The starting design is a 116-residue nanobody that sits against 5-carboxymethyl-2-hydroxymuconate isomerase, covering two loops of the target and the helices beside them. All structures and binding outcomes described here are computational estimates, and none has been measured.

Target sequence: MPNLTIFIQAEKMPPEANLAELTERCTRLCTDVLQAALDNVHVIYVAARQGRGHPAYAEIKFRLEPLRTPSVMDAFMARLDEAIKRHTGLTARIRCFGYPAPAIYARN

Starting binder sequence: QLQLVESGGGLVQAGGSLRLSCTASGSTKAMGWFRQGPGKEREFVAVILVTVSSPYYVDSVKGRFTISRDNAKNTLYLQMNSLKSEDTAVYYCAARSPGEDDEDYWGKGTRVTVSS

Predicted complex (target, then binder):
Amino acid sequence: MPNLTIFIQAEKMPPEANLAELTERCTRLCTDVLQAALDNVHVIYVAARQGRGHPAYAEIKFRLEPLRTPSVMDAFMARLDEAIKRHTGLTARIRCFGYPAPAIYARN
Amino acid sequence: QLQLVESGGGLVQAGGSLRLSCTASGSTKAMGWFRQGPGKEREFVAVILVTVSSPYYVDSVKGRFTISRDNAKNTLYLQMNSLKSEDTAVYYCAARSPGEDDEDYWGKGTRVTVSS
């Protein structure tokens, strides 16, 4: 963690170059705002069929840590929204789910 | 291992000021201050995100406390003004290291006593 999944309506999937720039920006947000080690950052794009709502959905799963405060998370979400708009032209629904370390079972 | 050394605590009259310092032995992604008052749980005071230099505060200290960092010295500061008796606590420096599996590091604390 952090694990960032961005579901994008398939017909509105941006060009590969835009996704590469968005990935770089999201990675820097994870390292600079969420204070994550680079090797723990994962960004995945999923082409999706939109049923209702925003054409994109960004979900981040992260470990709760003392220095990842509500204010820090608000800043992260605002900058993620800006990055998604800049590189895709889309407004994404954004949800962040924090887990205490003992509740996370992991391999790799 | 990242090491954190706090200084600057002491006794001060209500309405007075103190500046706390915390020196880190290496690079950090964030540094912050927590405090534990008598008979209370440890609480968040302030954090600074190092790369973007963005500060965040608990509401009770906004406008009175200022967090800052000297990047050249790896030193975190907390300027505490308009001190109140409820600010009496042990103040702890905390940091996250870029190379340490997302772990937090803690100093041993420095005591601040605000007398009326």

Residues are numbered sequentially along each chain, not by an antibody scheme. On one side of the site, the binder's Lys29, Ala30 and Leu49 gather around the target's Gln35, while its Thr51 and Val52 rest against target Asp32. On the other, binder Phe34, Phe44, Val47 and Trp106 cradle the target loop running from Glu65 to Thr69, and binder Tyr56 lies along the helix that follows. Salt bridges join binder Arg96 to target Glu65 and binder Asp102 to target Arg63. Each mutant is made from, and compared with, the best sequence so far, called the working design.

The first mutant, K29T, is a predicted setback. The binder's Lys29 lies against target Gln35, and with threonine in its place the binder cannot be positioned reliably. Threonine is short and branches close to the backbone, so it probably lacks the reach that this loop requires. Lysine stays.

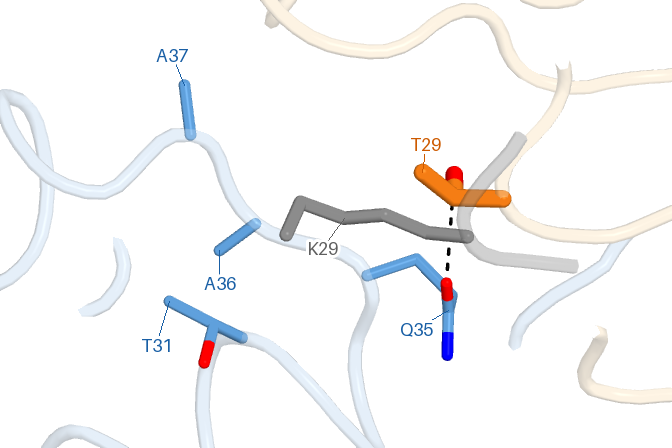
K29T is shown with the old side chain in gray, the new one in orange, and target Thr31, Gln35, Ala36 and Ala37 in blue. Throughout, dashed lines are the polar contacts of just the one model drawn; only those that persist from model to model count as bonds in the text.

The binder carrying V52I is predicted to outperform the working design in binding the target. Both valine and isoleucine touch Asp32 on a target helix, so the gain involves no new partner. The extra methylene group may simply fill the space a little better. Ile52 is carried forward.

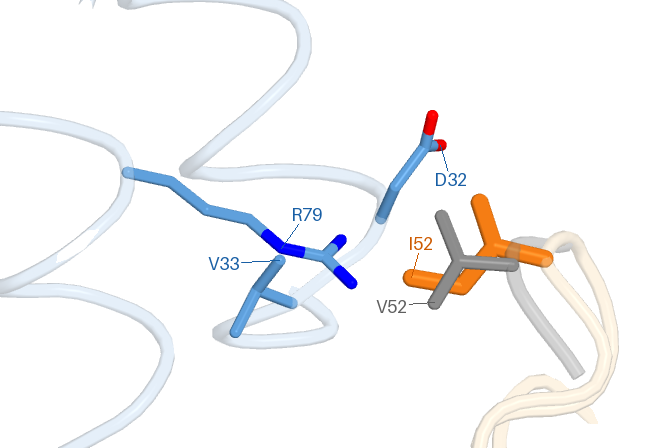
V52I is shown beside target Asp32, Val33 and Arg79.

The paired change R96E and D104G badly hurts predicted binding. Binder Arg96 touches target Gln35 and forms a salt bridge with Glu65, while binder Asp104 rests on target Pro66. The mutant has no dependable bound arrangement. Glutamate at 96 would turn attraction to Glu65 into repulsion, and glycine at 104 would give up side-chain packing, but their effects cannot be separated here. Neither is kept.

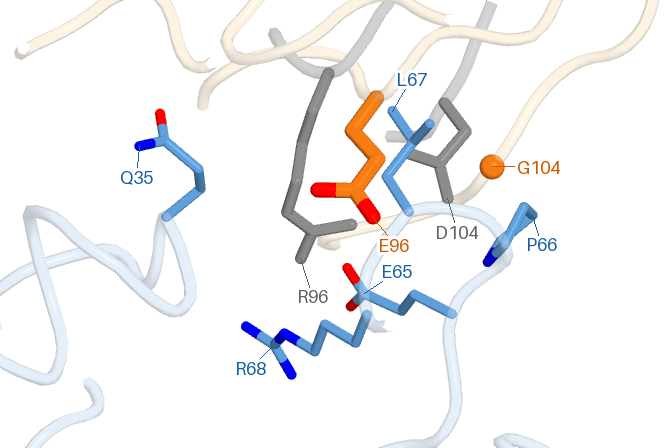
R96E and D104G are shown with target Gln35 and Glu65 through Arg68.

Where K29Y and V47F are made together, the binder's expected affinity falls steeply. In the working design, Lys29 touches target Gln35 and hydrogen-bonds to the backbone of target Ala36, and Val47 meets target Leu67. No convincing complex emerges for the mutant. Tyrosine may be unable to copy lysine's flexible reach, or phenylalanine may crowd Leu67, or both. The pair is dropped.

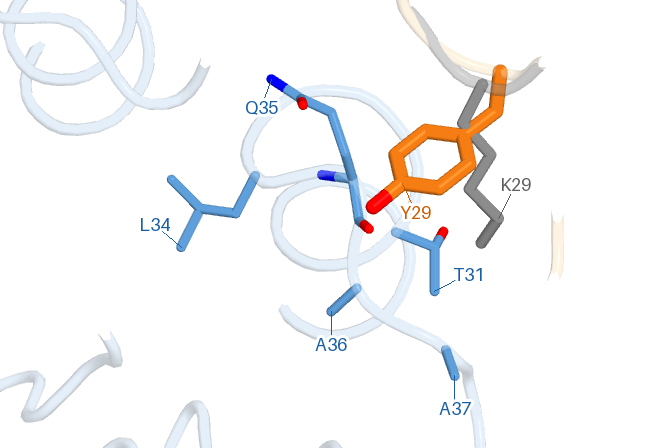
K29Y, with the mutant laid onto the earlier design's pose, is shown near target Thr31 and Leu34 through Ala37.

Applied to the working design, R96W strongly disfavors binding in the model. This time the binder's Arg96 is replaced alone, and that is enough to leave the bound position uncertain. Tryptophan offers ample surface but cannot form the salt bridge to target Glu65. A flexible, positive side chain appears to suit this spot despite the like charge of target Arg68 nearby, and arginine remains.

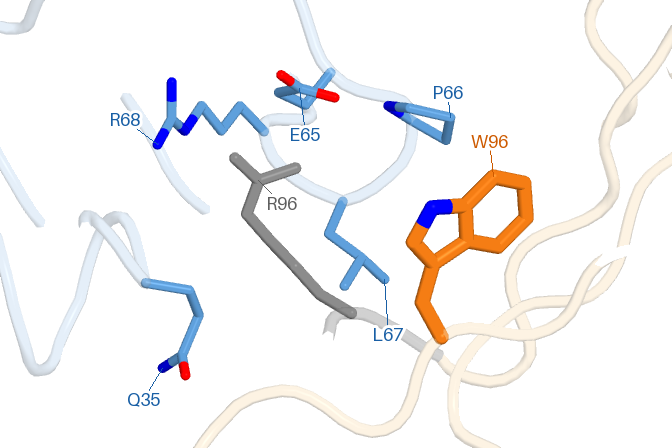
R96W is shown among target Gln35, Glu65, Pro66, Leu67 and Arg68.

For T51A, the prediction is an improvement. Alanine keeps the contact that threonine makes with target Asp32, and the binder's Leu49 now also reaches target Val72. Trimming a branched side chain may let this part of the binder settle closer, which illustrates how a substitution can act through a neighbor. Ala51 joins the working design.

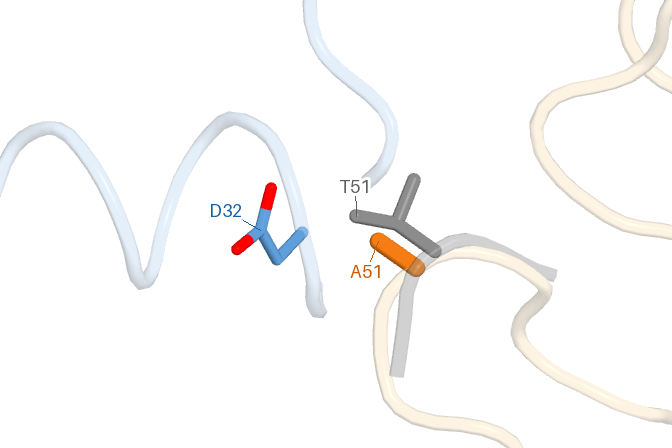
T51A is shown next to target Asp32.

With G32R and I52V, the binder is expected to bind far less well than the working design. Binder Gly32 only grazes target Leu67, and binder Ile52 now lightly brushes target Asp32, Val33 and Arg79. The mutant cannot be placed with confidence. Because the starting design accommodates Val52, suspicion falls mainly on the arginine, which may find no room where glycine sits, although it is not tested alone. Both substitutions are set aside.

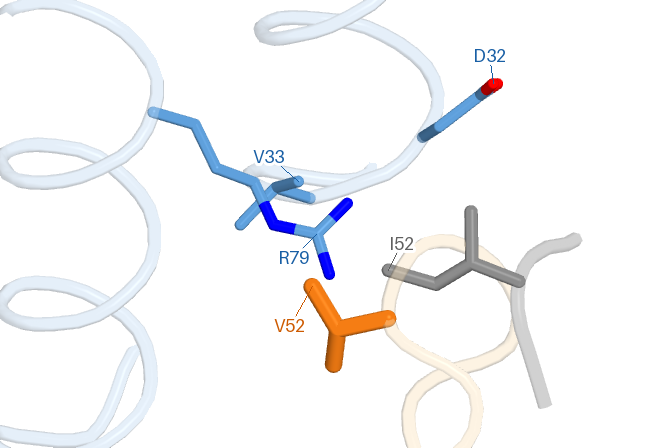
I52V, with the mutant superimposed on the earlier design's pose, is shown near target Asp32, Val33 and Arg79.

The combination of A95R and D104Y hurts computed binding. Binder Ala95 has only a glancing contact with target Leu67, and arginine there finds no lasting partner. At binder position 104, tyrosine removes a negative charge near target Glu65, hydrogen-bonds to that residue and lies against Pro66 and Leu67 in the same loop. However, the binder's Lys29, Leu49 and Arg96 all lose their packing against target Gln35. A local gain on one loop seems to be outweighed by a loss on the other, and the working design is unchanged.

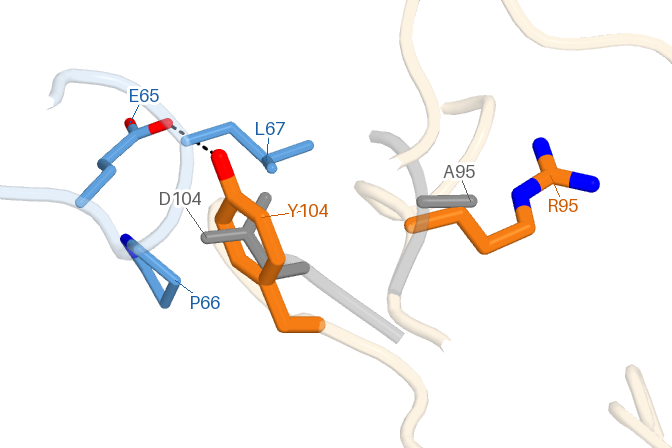
D104Y and A95R are shown with target Glu65, Pro66 and Leu67.

When K29R and A51G are introduced, predicted affinity slips. Arg29 keeps lysine's contacts with target Gln35 and Ala36 and adds a hydrogen bond to the backbone of target Thr31, whereas Gly51 loses hold of target Asp32. Contacts shift elsewhere too. The binder backbone at Ala30 and Val50 gains hydrogen bonds to Gln35, and Ala30 meets target Leu67, but binder Val47 and Arg96 stop packing against Leu67 and Gln35, respectively. The lost packing may cost more than the new bonds return. This mutant is not adopted.

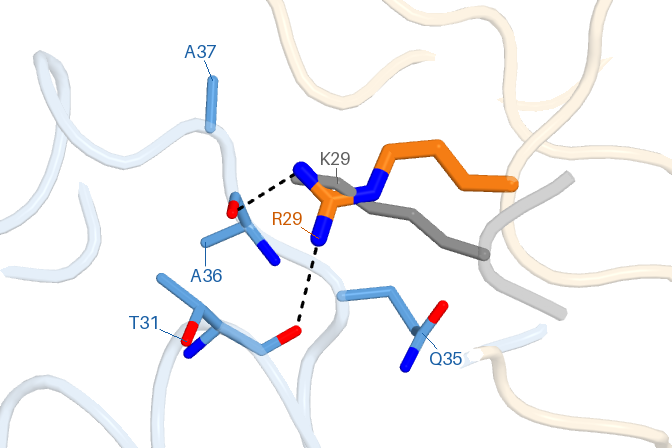
K29R is shown beside target Thr31, Gln35, Ala36 and Ala37.

Made on its own, A94S is predicted to disfavor binding sharply. Binder Ala94 scarcely reaches target Leu67, yet the serine mutant has no well-defined binding mode. So slight a contact does not explain so large a loss, though a hydroxyl group may be poorly tolerated in nonpolar surroundings. Alanine is retained.

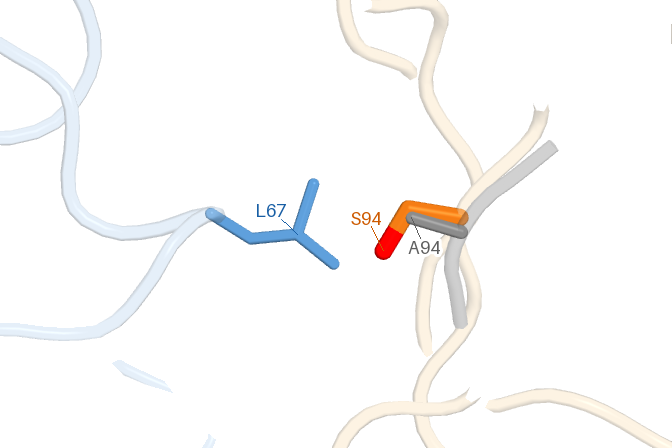
A94S is shown next to target Leu67.

For K29R with P98A, the computed result is a large improvement. Arg29 lies along target Gln35, Ala36 and Ala37, trading lysine's hydrogen bond to the Ala36 backbone for broader packing. Neither proline nor alanine at binder position 98 makes a persistent target contact, so any effect there is probably indirect, perhaps through the shape of the binder's loop. Since K29R also appears in the unfavorable pairing with A51G, the gain cannot be assigned to arginine alone. Both Arg29 and Ala98 are carried forward.

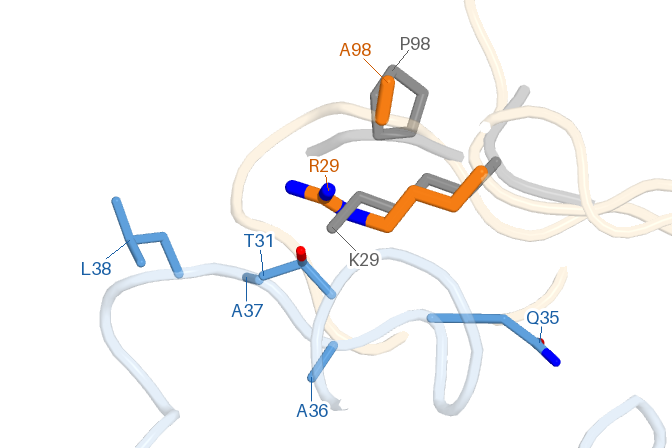
K29R and P98A are shown with target Thr31 and Gln35 through Leu38.

The binder carrying Y56N falls far short of the working design in predicted binding. Its Tyr56 spans Ser71, Val72 and Ala75 on a target helix, whereas asparagine reaches only Ser71. A new hydrogen bond to that serine apparently cannot replace an aromatic ring covering nonpolar surface. Tyrosine stays.

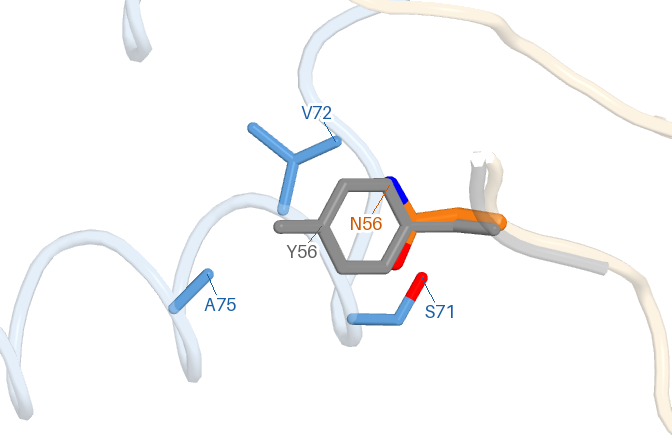
Y56N is shown against target Ser71, Val72 and Ala75.

The double substitution I52L and Y56T hurts modelled binding. Leu52 packs against target Arg79, which isoleucine only brushes, and binder Arg29 gains a hydrogen bond to the backbone of target Ala36. Thr56, however, keeps only target Ser71 and loses Val72 and Ala75, just as asparagine does. That parallel suggests the missing ring is responsible, although leucine's own effect is unknown. Neither substitution is kept.

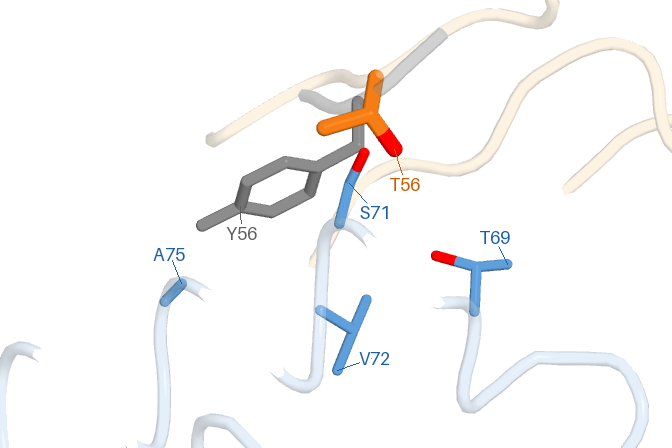
Y56T is shown with target Thr69, Ser71, Val72 and Ala75.

Where L49W and A94K are made, expected affinity drops a long way. In the working design, Leu49 fits among target Val33, Gln35 and Val72, and Ala94 now rests against target Leu67. The mutant yields no trustworthy complex. Tryptophan may be too bulky for the first site, and lysine would bring both length and charge to the second, so either could be at fault. The working design stands.

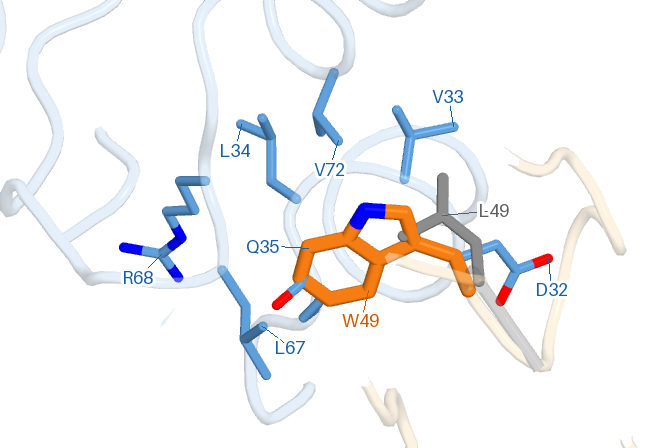
L49W, with the mutant laid onto the earlier design's pose, is shown among target residues including Val33, Gln35, Leu67 and Val72.

Applied to the working design, D102E is roughly neutral for predicted binding. Binder Asp102 forms a salt bridge with target Arg63 and a hydrogen bond with target Asn40. Glutamate preserves both and adds contacts, including a hydrogen bond to the backbone of target Ala37. Either acid seems to serve, with the extra contacts perhaps offset by the cost of ordering a longer side chain. Aspartate is left in place.

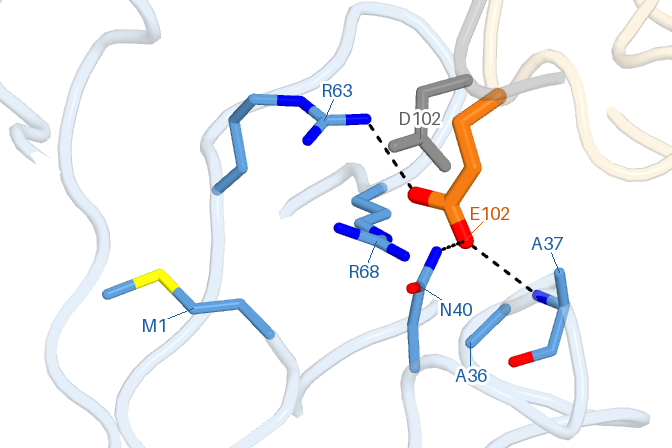
D102E is shown near target residues including Ala37, Asn40 and Arg63.

For S54E with D104R, the prediction is an improvement. Binder Ser54 hardly reaches target Arg79, but glutamate forms a salt bridge with it. Binder Asp104 sits near the like charge of target Glu65, and arginine turns that encounter into a salt bridge while still touching target Pro66. Each substitution complements a target charge, though their shares of the gain are unknown. Both are kept.

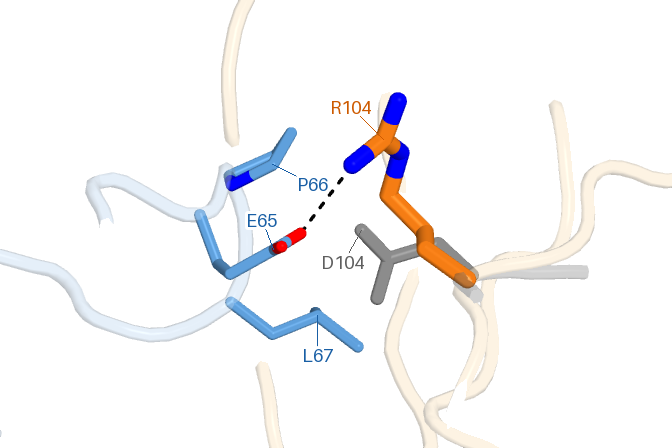
D104R is shown beside target Glu65, Pro66 and Leu67.

The best design of the series therefore carries K29R, T51A, V52I, S54E, P98A and D104R. It is predicted to bind far better than the starting design, and its interface is modelled with confidence.

Final binder sequence: QLQLVESGGGLVQAGGSLRLSCTASGSTRAMGWFRQGPGKEREFVAVILVAISEPYYVDSVKGRFTISRDNAKNTLYLQMNSLKSEDTAVYYCAARSAGEDDERYWGKGTRVTVSS

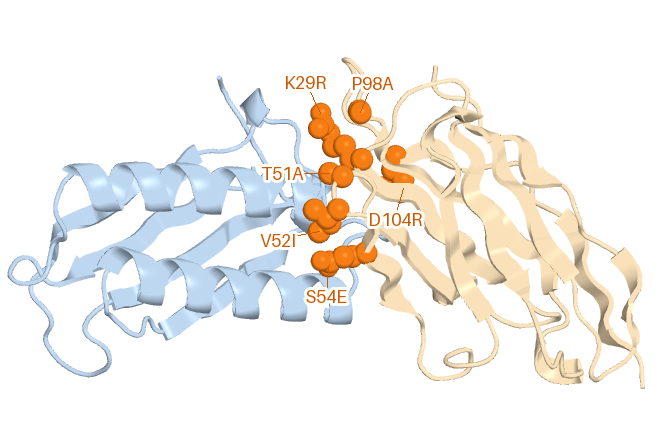
The whole final complex is shown with the target in pale blue, the binder in pale orange, and the side chains that differ from the start as orange spheres.

Against this target, the predictions favor a binder that holds both loops and the adjoining helices at once. Around target Gln35, they favor a long, positive side chain at binder position 29 (best as arginine paired with Ala98) and leucine at 49. Beside target Asp32, they prefer alanine at binder position 51 and isoleucine at 52. The helix bearing target Val72 and Ala75 calls for broad coverage like that of binder Tyr56. Around target Pro66 and Leu67, the best design keeps the untested aromatic residues Phe34 and Trp106 together with the compact Gly32, Val47 and Ala94.

The predictions also favor matched charges: binder arginines at 96 and 104 facing target Glu65, glutamate at 54 facing target Arg79, and either acid at 102 near target Asn40 and Arg63. They argue against replacing the binder's Arg96, shortening its side chains at 29 or 56, and adding bulk or polarity to its small residues around target Leu67. Extra hydrogen bonds bring no predicted benefit in this series when they come at the expense of established packing.